The target is a bacterial protein containing a response regulatory domain. Its site is largely helical, with strands and loops contributing to a mix of hydrophobic and charged side chains.

Target sequence: MSKIYTVLLVDDDPDYLFHVAFYLRKAGFEVIAVESQAEAEQVIAKMKPDIAIFDLMMESDDSGFILCYKLKRKYPEVPVILATAVSRETGITFGLSGGQDRDWIRADLYLEKGVRPEQMELEIRKLLKI

Starting minibinder, 66 residues: NEFRELFNEIKRFISSGKYSISDLIRELDKLINFIIKNAMEISEEEFEQLLKLLRELMRFIREMAQ

Folding the sequences together gives this model.
Amino acid sequence: MSKIYTVLLVDDDPDYLFHVAFYLRKAGFEVIAVESQAEAEQVIAKMKPDIAIFDLMMESDDSGFILCYKLKRKYPEVPVILATAVSRETGITFGLSGGQDRDWIRADLYLEKGVRPEQMELEIRKLLKI
Amino acid sequence: NEFRELFNEIKRFISSGKYSISDLIRELDKLINFIIKNAMEISEEEFEQLLKLLRELMRFIREMAQ
Repeated sequence: MSKIYTVLLVDDDPDYLFHVAFYLRKAGFEVIAVESQAEAEQVIAKMKPDIAIFDLMMESDDSGFILCYKLKRKYPEVPVILATAVSRETGITFGLSGGQDRDWIRADLYLEKGVRPEQMELEIRKLLKI
Repeated sequence: NEFRELFNEIKRFISSGKYSISDLIRELDKLINFIIKNAMEISEEEFEQLLKLLRELMRFIREMAQ
């Protein structure tokens, strides 16, 4: 019996949240979709997702950052994707700085929020190695 | 220690007033990667200090992007 992977998806834009969750569920993922930092923290406290996707700049500029810290502190092996609109606003893409000691699990993908759900699925499968 | 070195580096960088938006994004990336690498070792008090730096970087990025 193949494993069903659970995605924690956090974004305060309900239309974006619905659209991405719908696509990922059709692709065979279980999706826990929440609209706030507080709800996401409750989920992290109760269960370990296989991968998390946080909106970097929801509710406040630091919400995605706080969630990343809390998730990695509790489940350091769970990959994190930070979804951001910063590239659209600046014309500059985030680059991952190359860490020489890569003994942590990388949450190390910044995705433009305008990418299609198909691209999101591909990046999720890459990080999960499926 | 690595926390204090990173904190001081970013504070000096911001205080200099001489940076591009690319420079600010690189500093933000350093801060995020430090947290990811060292989350188990960063105290809540240290994390609060890093949050203040993050908020400053994000504010400058948005201001310069306009």

The structures and binding effects described here may be plausible, but all are computed rather than measured. Each variant is made from, and compared with, the best design so far, called the incumbent. All changes are to the binder.

## I25R

What does I25R do in helix 2? It is predicted to be harmless, and the starting design remains the incumbent. Isoleucine contacts target I92 and F94. Arginine keeps only I92, and binder L28 also loses F94, so this hydrophobic patch seems to tolerate some loosening.

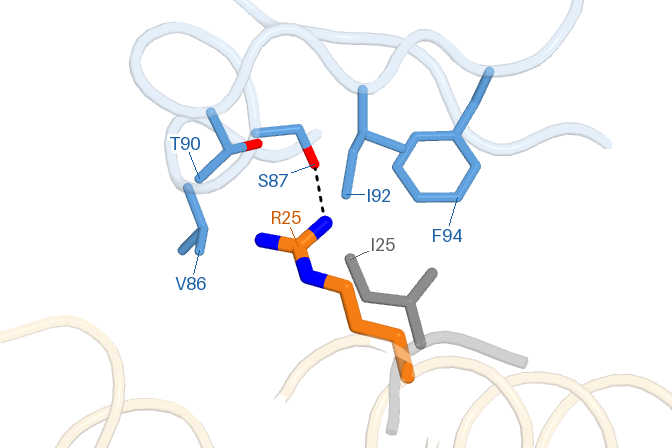
I25R near target V86, T90, I92 and F94, with the old side chain gray, the new one orange and target residues blue. These views use one predicted model apiece and draw its polar contacts as dashes; some don't hold up in repeat predictions, and the text doesn't count them.

## A39Y

How does A39Y fare in helix 2? It is expected to hurt and is dropped. Alanine rests against target K72, its backbone hydrogen-bonding to target R73. The variant cannot be placed reliably, so crowding by the larger ring is only a possible explanation.

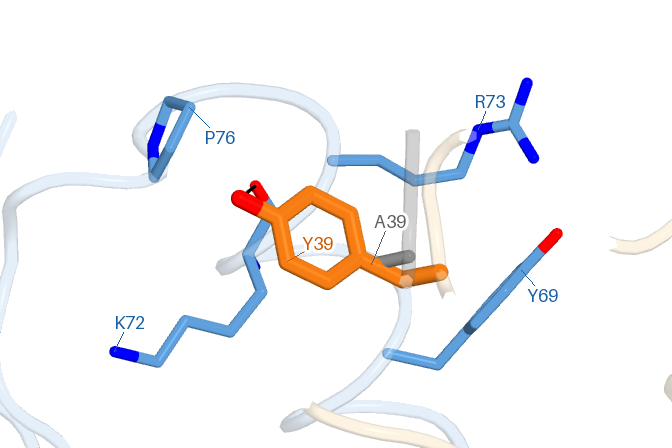
A39Y beside target Y69, K72, R73 and P76.

## S43F

Does S43F, in the binder's loop, matter? Predicted binding stays about level, and serine is kept. Serine grazes target Y69, and phenylalanine merely brushes target Y69 and R73, apparently burying little of its ring.

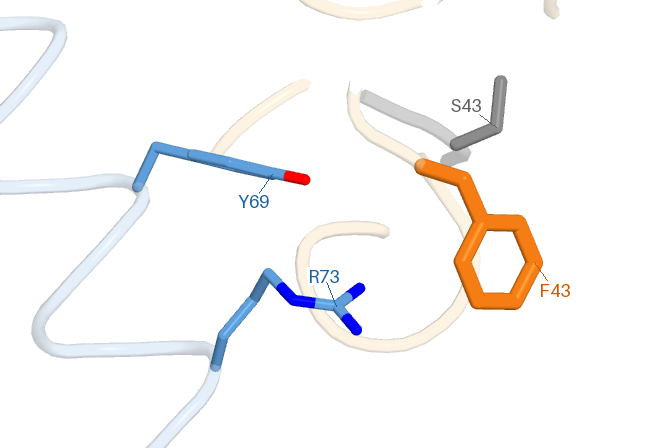
S43F near target Y69 and R73.

## K37E

What follows from the charge reversal K37E in helix 2? The predicted effect is neutral, so the incumbent stands. Lysine lies against target W104, while glutamate finds no lasting partner, suggesting that this contact is dispensable.

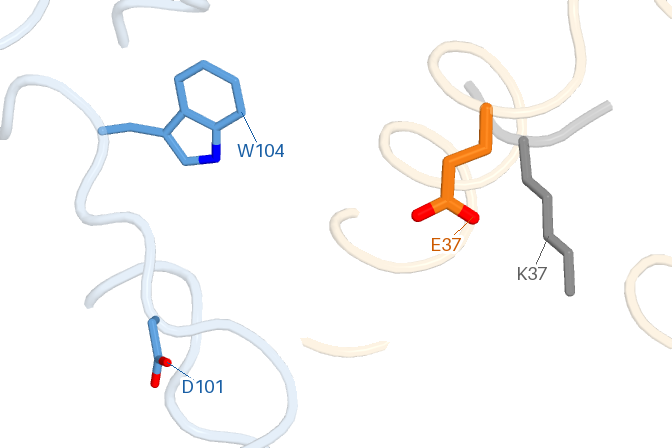
K37E with target D101 and W104.

## L31I

What happens when L31I reshapes a helix 2 side chain? Little change in binding is expected, and leucine stays. A glancing contact with target F65 becomes firmer, but both residues offer similar hydrophobic bulk.

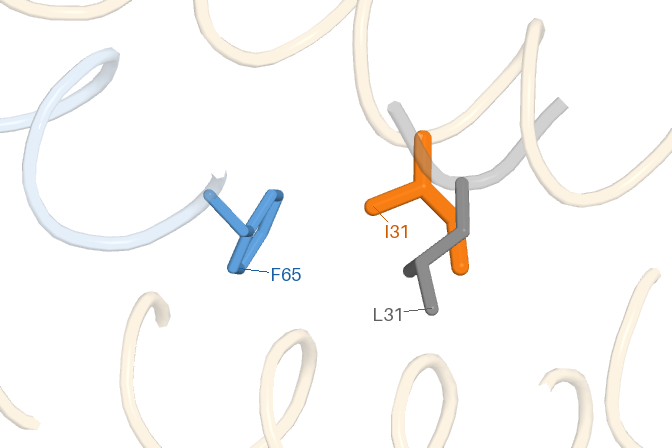
L31I beside target F65.

## L31R

And L31R, at the same position? This variant is a poorer predicted binder and is discarded. Its placement is uncertain, leaving no dependable contacts to interpret. Since leucine and isoleucine both serve, a long, charged side chain may be ill suited near target F65.

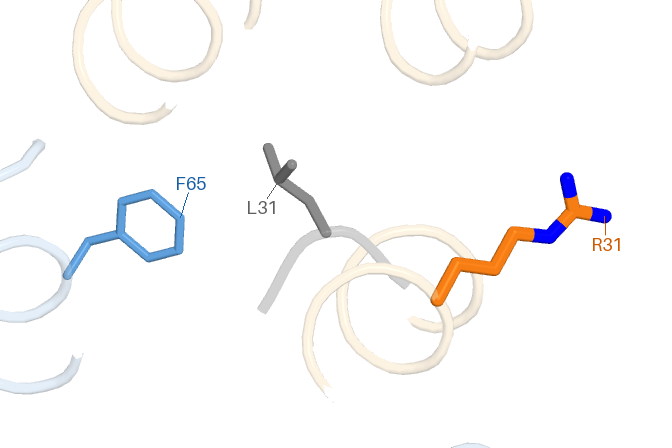
L31R laid onto the earlier design's pose, near target F65.

## L51Y

How does L51Y affect helix 3? It is predicted to be harmless but is not adopted. Leucine contacts target D62, F65 and I66. Tyrosine keeps the last two and hydrogen-bonds to the backbone of target D61. However, binder M58 loses its contact with D61, and binder R55 and R62 lose their salt bridges to target D62 and D61, respectively. Gains and losses may cancel.

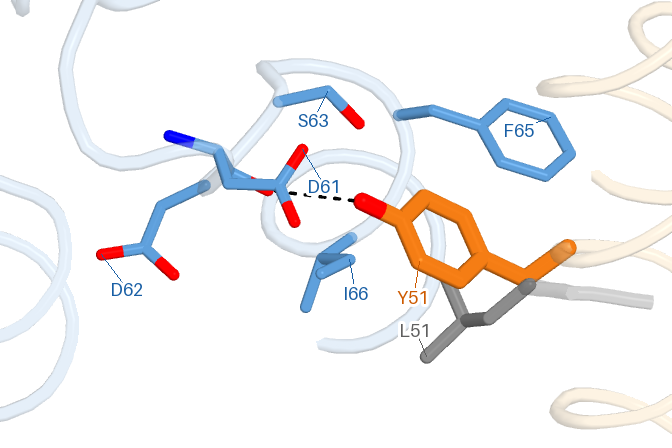
L51Y among target D61, D62, F65 and I66.

## A65Y

What does A65Y do at the end of helix 3? The predicted effect is negligible, and alanine remains. Where alanine skims target E89 and T90, tyrosine lies against both and hydrogen-bonds to the E89 backbone. The contacts do not explain why this brings no gain.

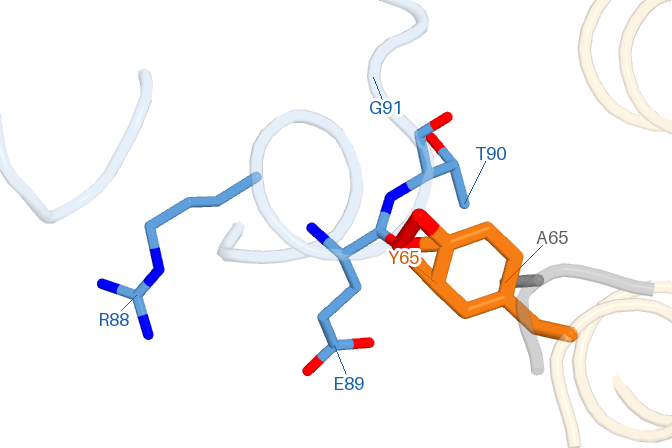
A65Y near target R88, E89, T90 and G91.

## M40T

What comes of M40T, at the end of helix 2? It is expected to help, and this variant becomes the incumbent. Methionine contacts target R73, while threonine meets both R73 and target P76. The shorter, branched side chain may fit this corner more neatly.

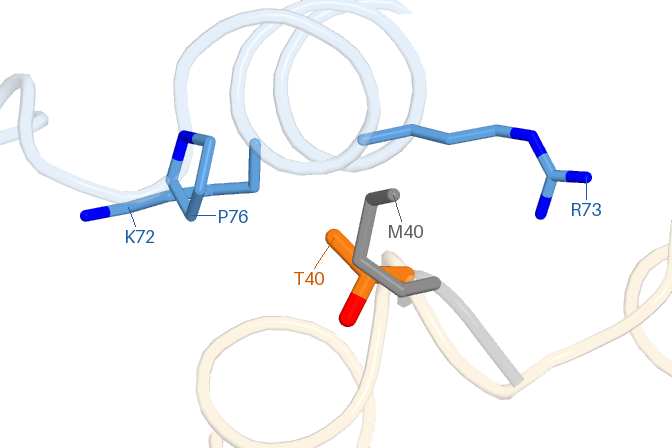
M40T beside target K72, R73 and P76.

## A39P

How does A39P fare next door? It is predicted to be harmful, so alanine stays. Proline preserves the contact with target K72 and the backbone hydrogen bond to target R73. New contacts appear, including a salt bridge from binder D29 to target R106, but binder T40 loses target P76. That loss, or proline's tendency to distort helices, may outweigh the gains.

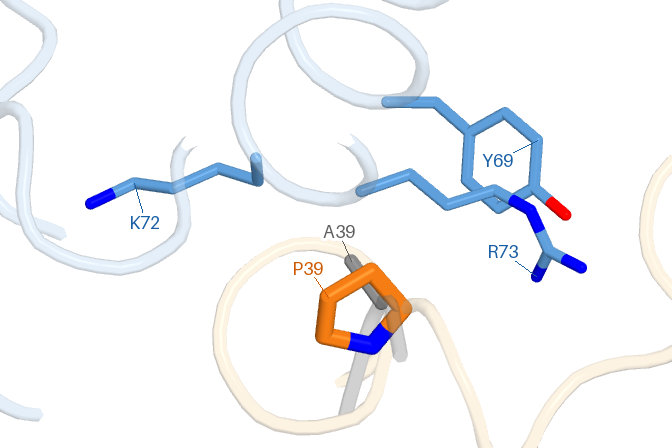
A39P with target Y69, K72 and R73.

## F47Y

What if F47Y adds a hydroxyl in helix 3? The predicted effect is strongly negative, and the change is dropped. Phenylalanine nestles against target F65, I66 and Y69. The variant has no trustworthy bound arrangement, but burying a polar group among those side chains could be costly.

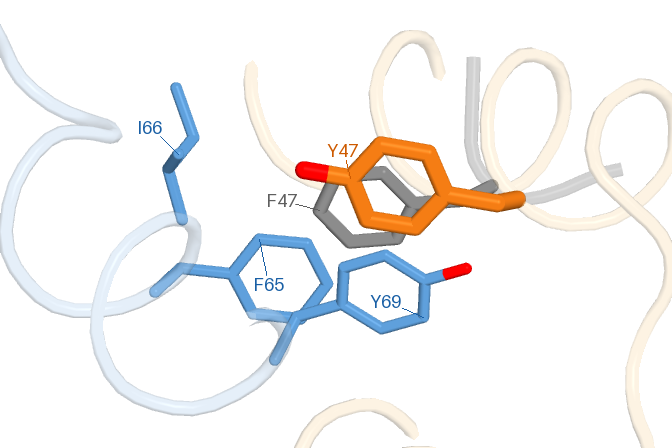
F47Y among target F65, I66 and Y69.

## I21F

Does I21F make a difference early in helix 2? Predicted binding is much the same, and the incumbent holds. Isoleucine here contacts target T90, and phenylalanine also reaches target I92, while binder I36 trades target D108 for A107. Extra bulk seems tolerated but unrewarded.

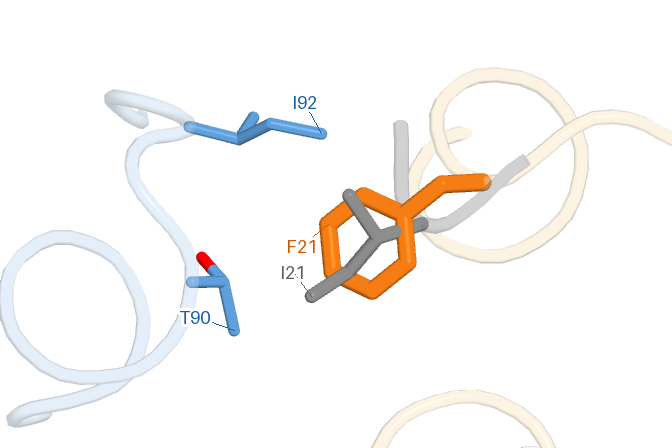
I21F near target T90 and I92.

## I25V

What about trimming a helix 2 side chain with I25V? It is predicted to be harmless, though it is not carried forward. Valine retains target I92 and F94 but gives up target V86. As with arginine, reduced contact here appears to cost little.

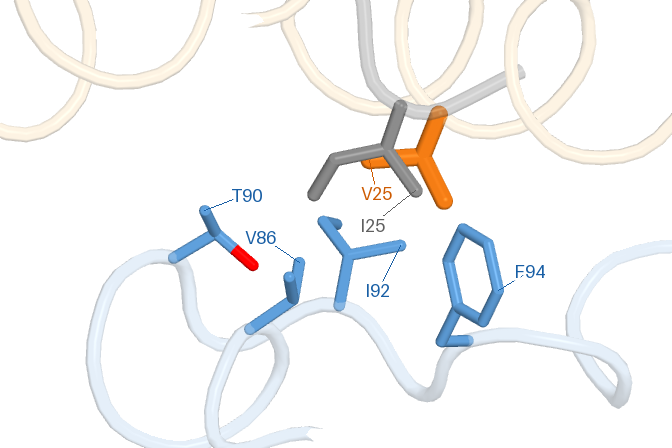
I25V with target V86, T90, I92 and F94.

## L54Y

How does L54Y play out in helix 3? The variant is a far better predicted binder and becomes the incumbent, carrying M40T/L54Y. Tyrosine keeps leucine's contacts with target D62 and F65 and adds a hydrogen bond to the backbone of target D61. Binder I35 also gains target C68, and binder A39 gains target Y69. Unlike L51Y, this change reaches D61 without sacrificing salt bridges, which may explain the difference.

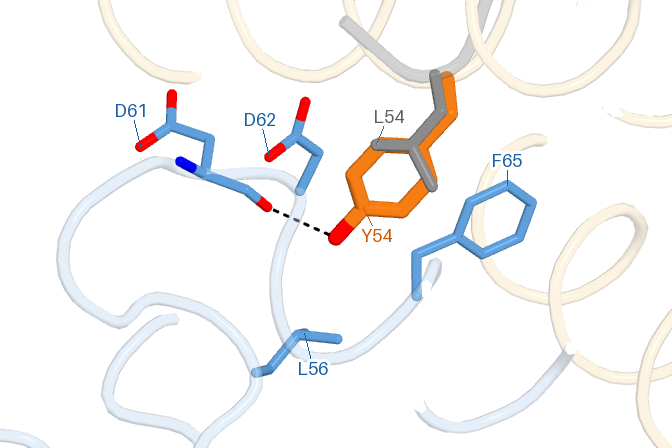
L54Y among target L56, D61, D62 and F65.

## R26M

What happens when R26M removes a charge from helix 2? No appreciable effect is expected, and arginine is retained. Neither side chain consistently touches the target, which probably accounts for the indifference.

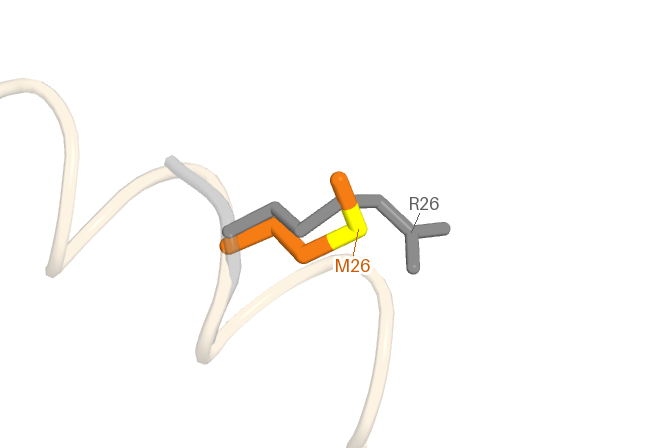
R26M, with no target residue close enough to draw.

## F47L

What does F47L do in helix 3? It is expected to hurt greatly and is rejected. Leucine keeps target Y69 but loses target F65 and I66. Farther away, binder S22 loses target I92, and binder I25 loses target V86. Together with F47Y, this suggests that the position needs both the reach of a ring and a nonpolar tip.

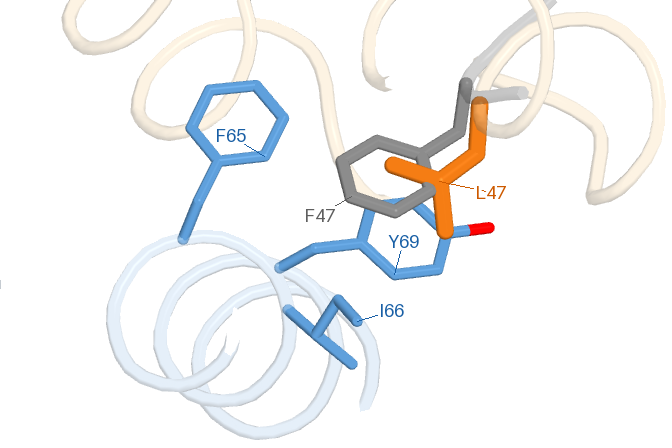
F47L beside target F65, I66 and Y69.

## Y54I

Where does Y54I, in helix 3, lead? Its predicted effect is negative, so tyrosine stays. Isoleucine still meets target F65 but loses target D62 and the hydrogen bond to target D61. Binder L31 and I35 also lose F65, although binder L28 gains it. Tyrosine's advantage over both leucine and isoleucine suggests that hydrophobic contact alone offers less here.

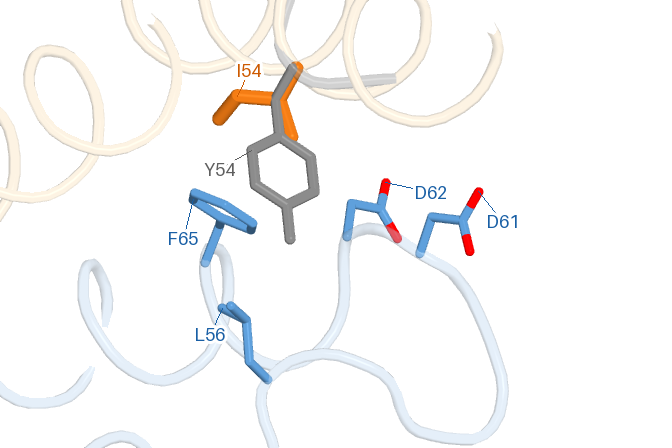
Y54I with target L56, D61, D62 and F65.

## What the target wants

The best design overall is M40T/L54Y, a far better predicted binder than the start, with a confidently modelled interface.

Final sequence: NEFRELFNEIKRFISSGKYSISDLIRELDKLINFIIKNATEISEEEFEQLLKLYRELMRFIREMAQ

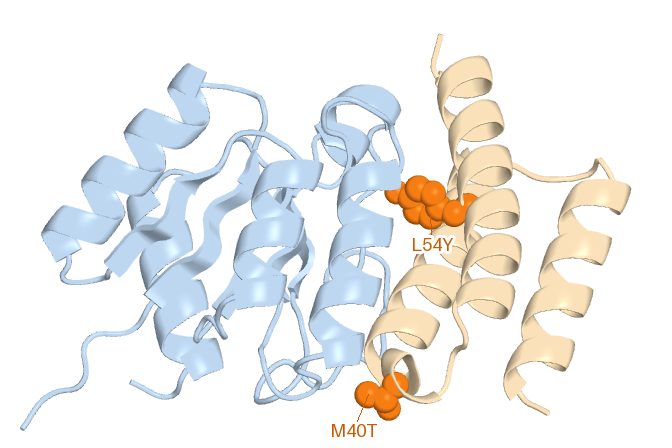
The final complex, with the target pale blue, the binder pale orange and the side chains changed by M40T/L54Y as orange spheres.

The predictions favor a hydrophobic binder face over target F65, I66 and Y69, formed by binder L31, I32, I35, F47 and L51. Position 47 strongly prefers phenylalanine to tyrosine or leucine. At position 54 they favor tyrosine, which can lie against target F65 while hydrogen-bonding to the target D61 backbone. The nearby salt bridges from binder R55 and R62 appear worth preserving, though no variant tests them alone.

Near target K72, R73 and P76, compact residues are favored: alanine at binder position 39 and threonine at 40. Binder positions 21, 25, 26, 37, 43 and 65 accept the changes tried without predicted benefit, so an added contact need not mean a better design. The predictions argue against tyrosine or proline at 39, arginine at 31, altering the ring at 47, and settling for leucine or isoleucine at 54.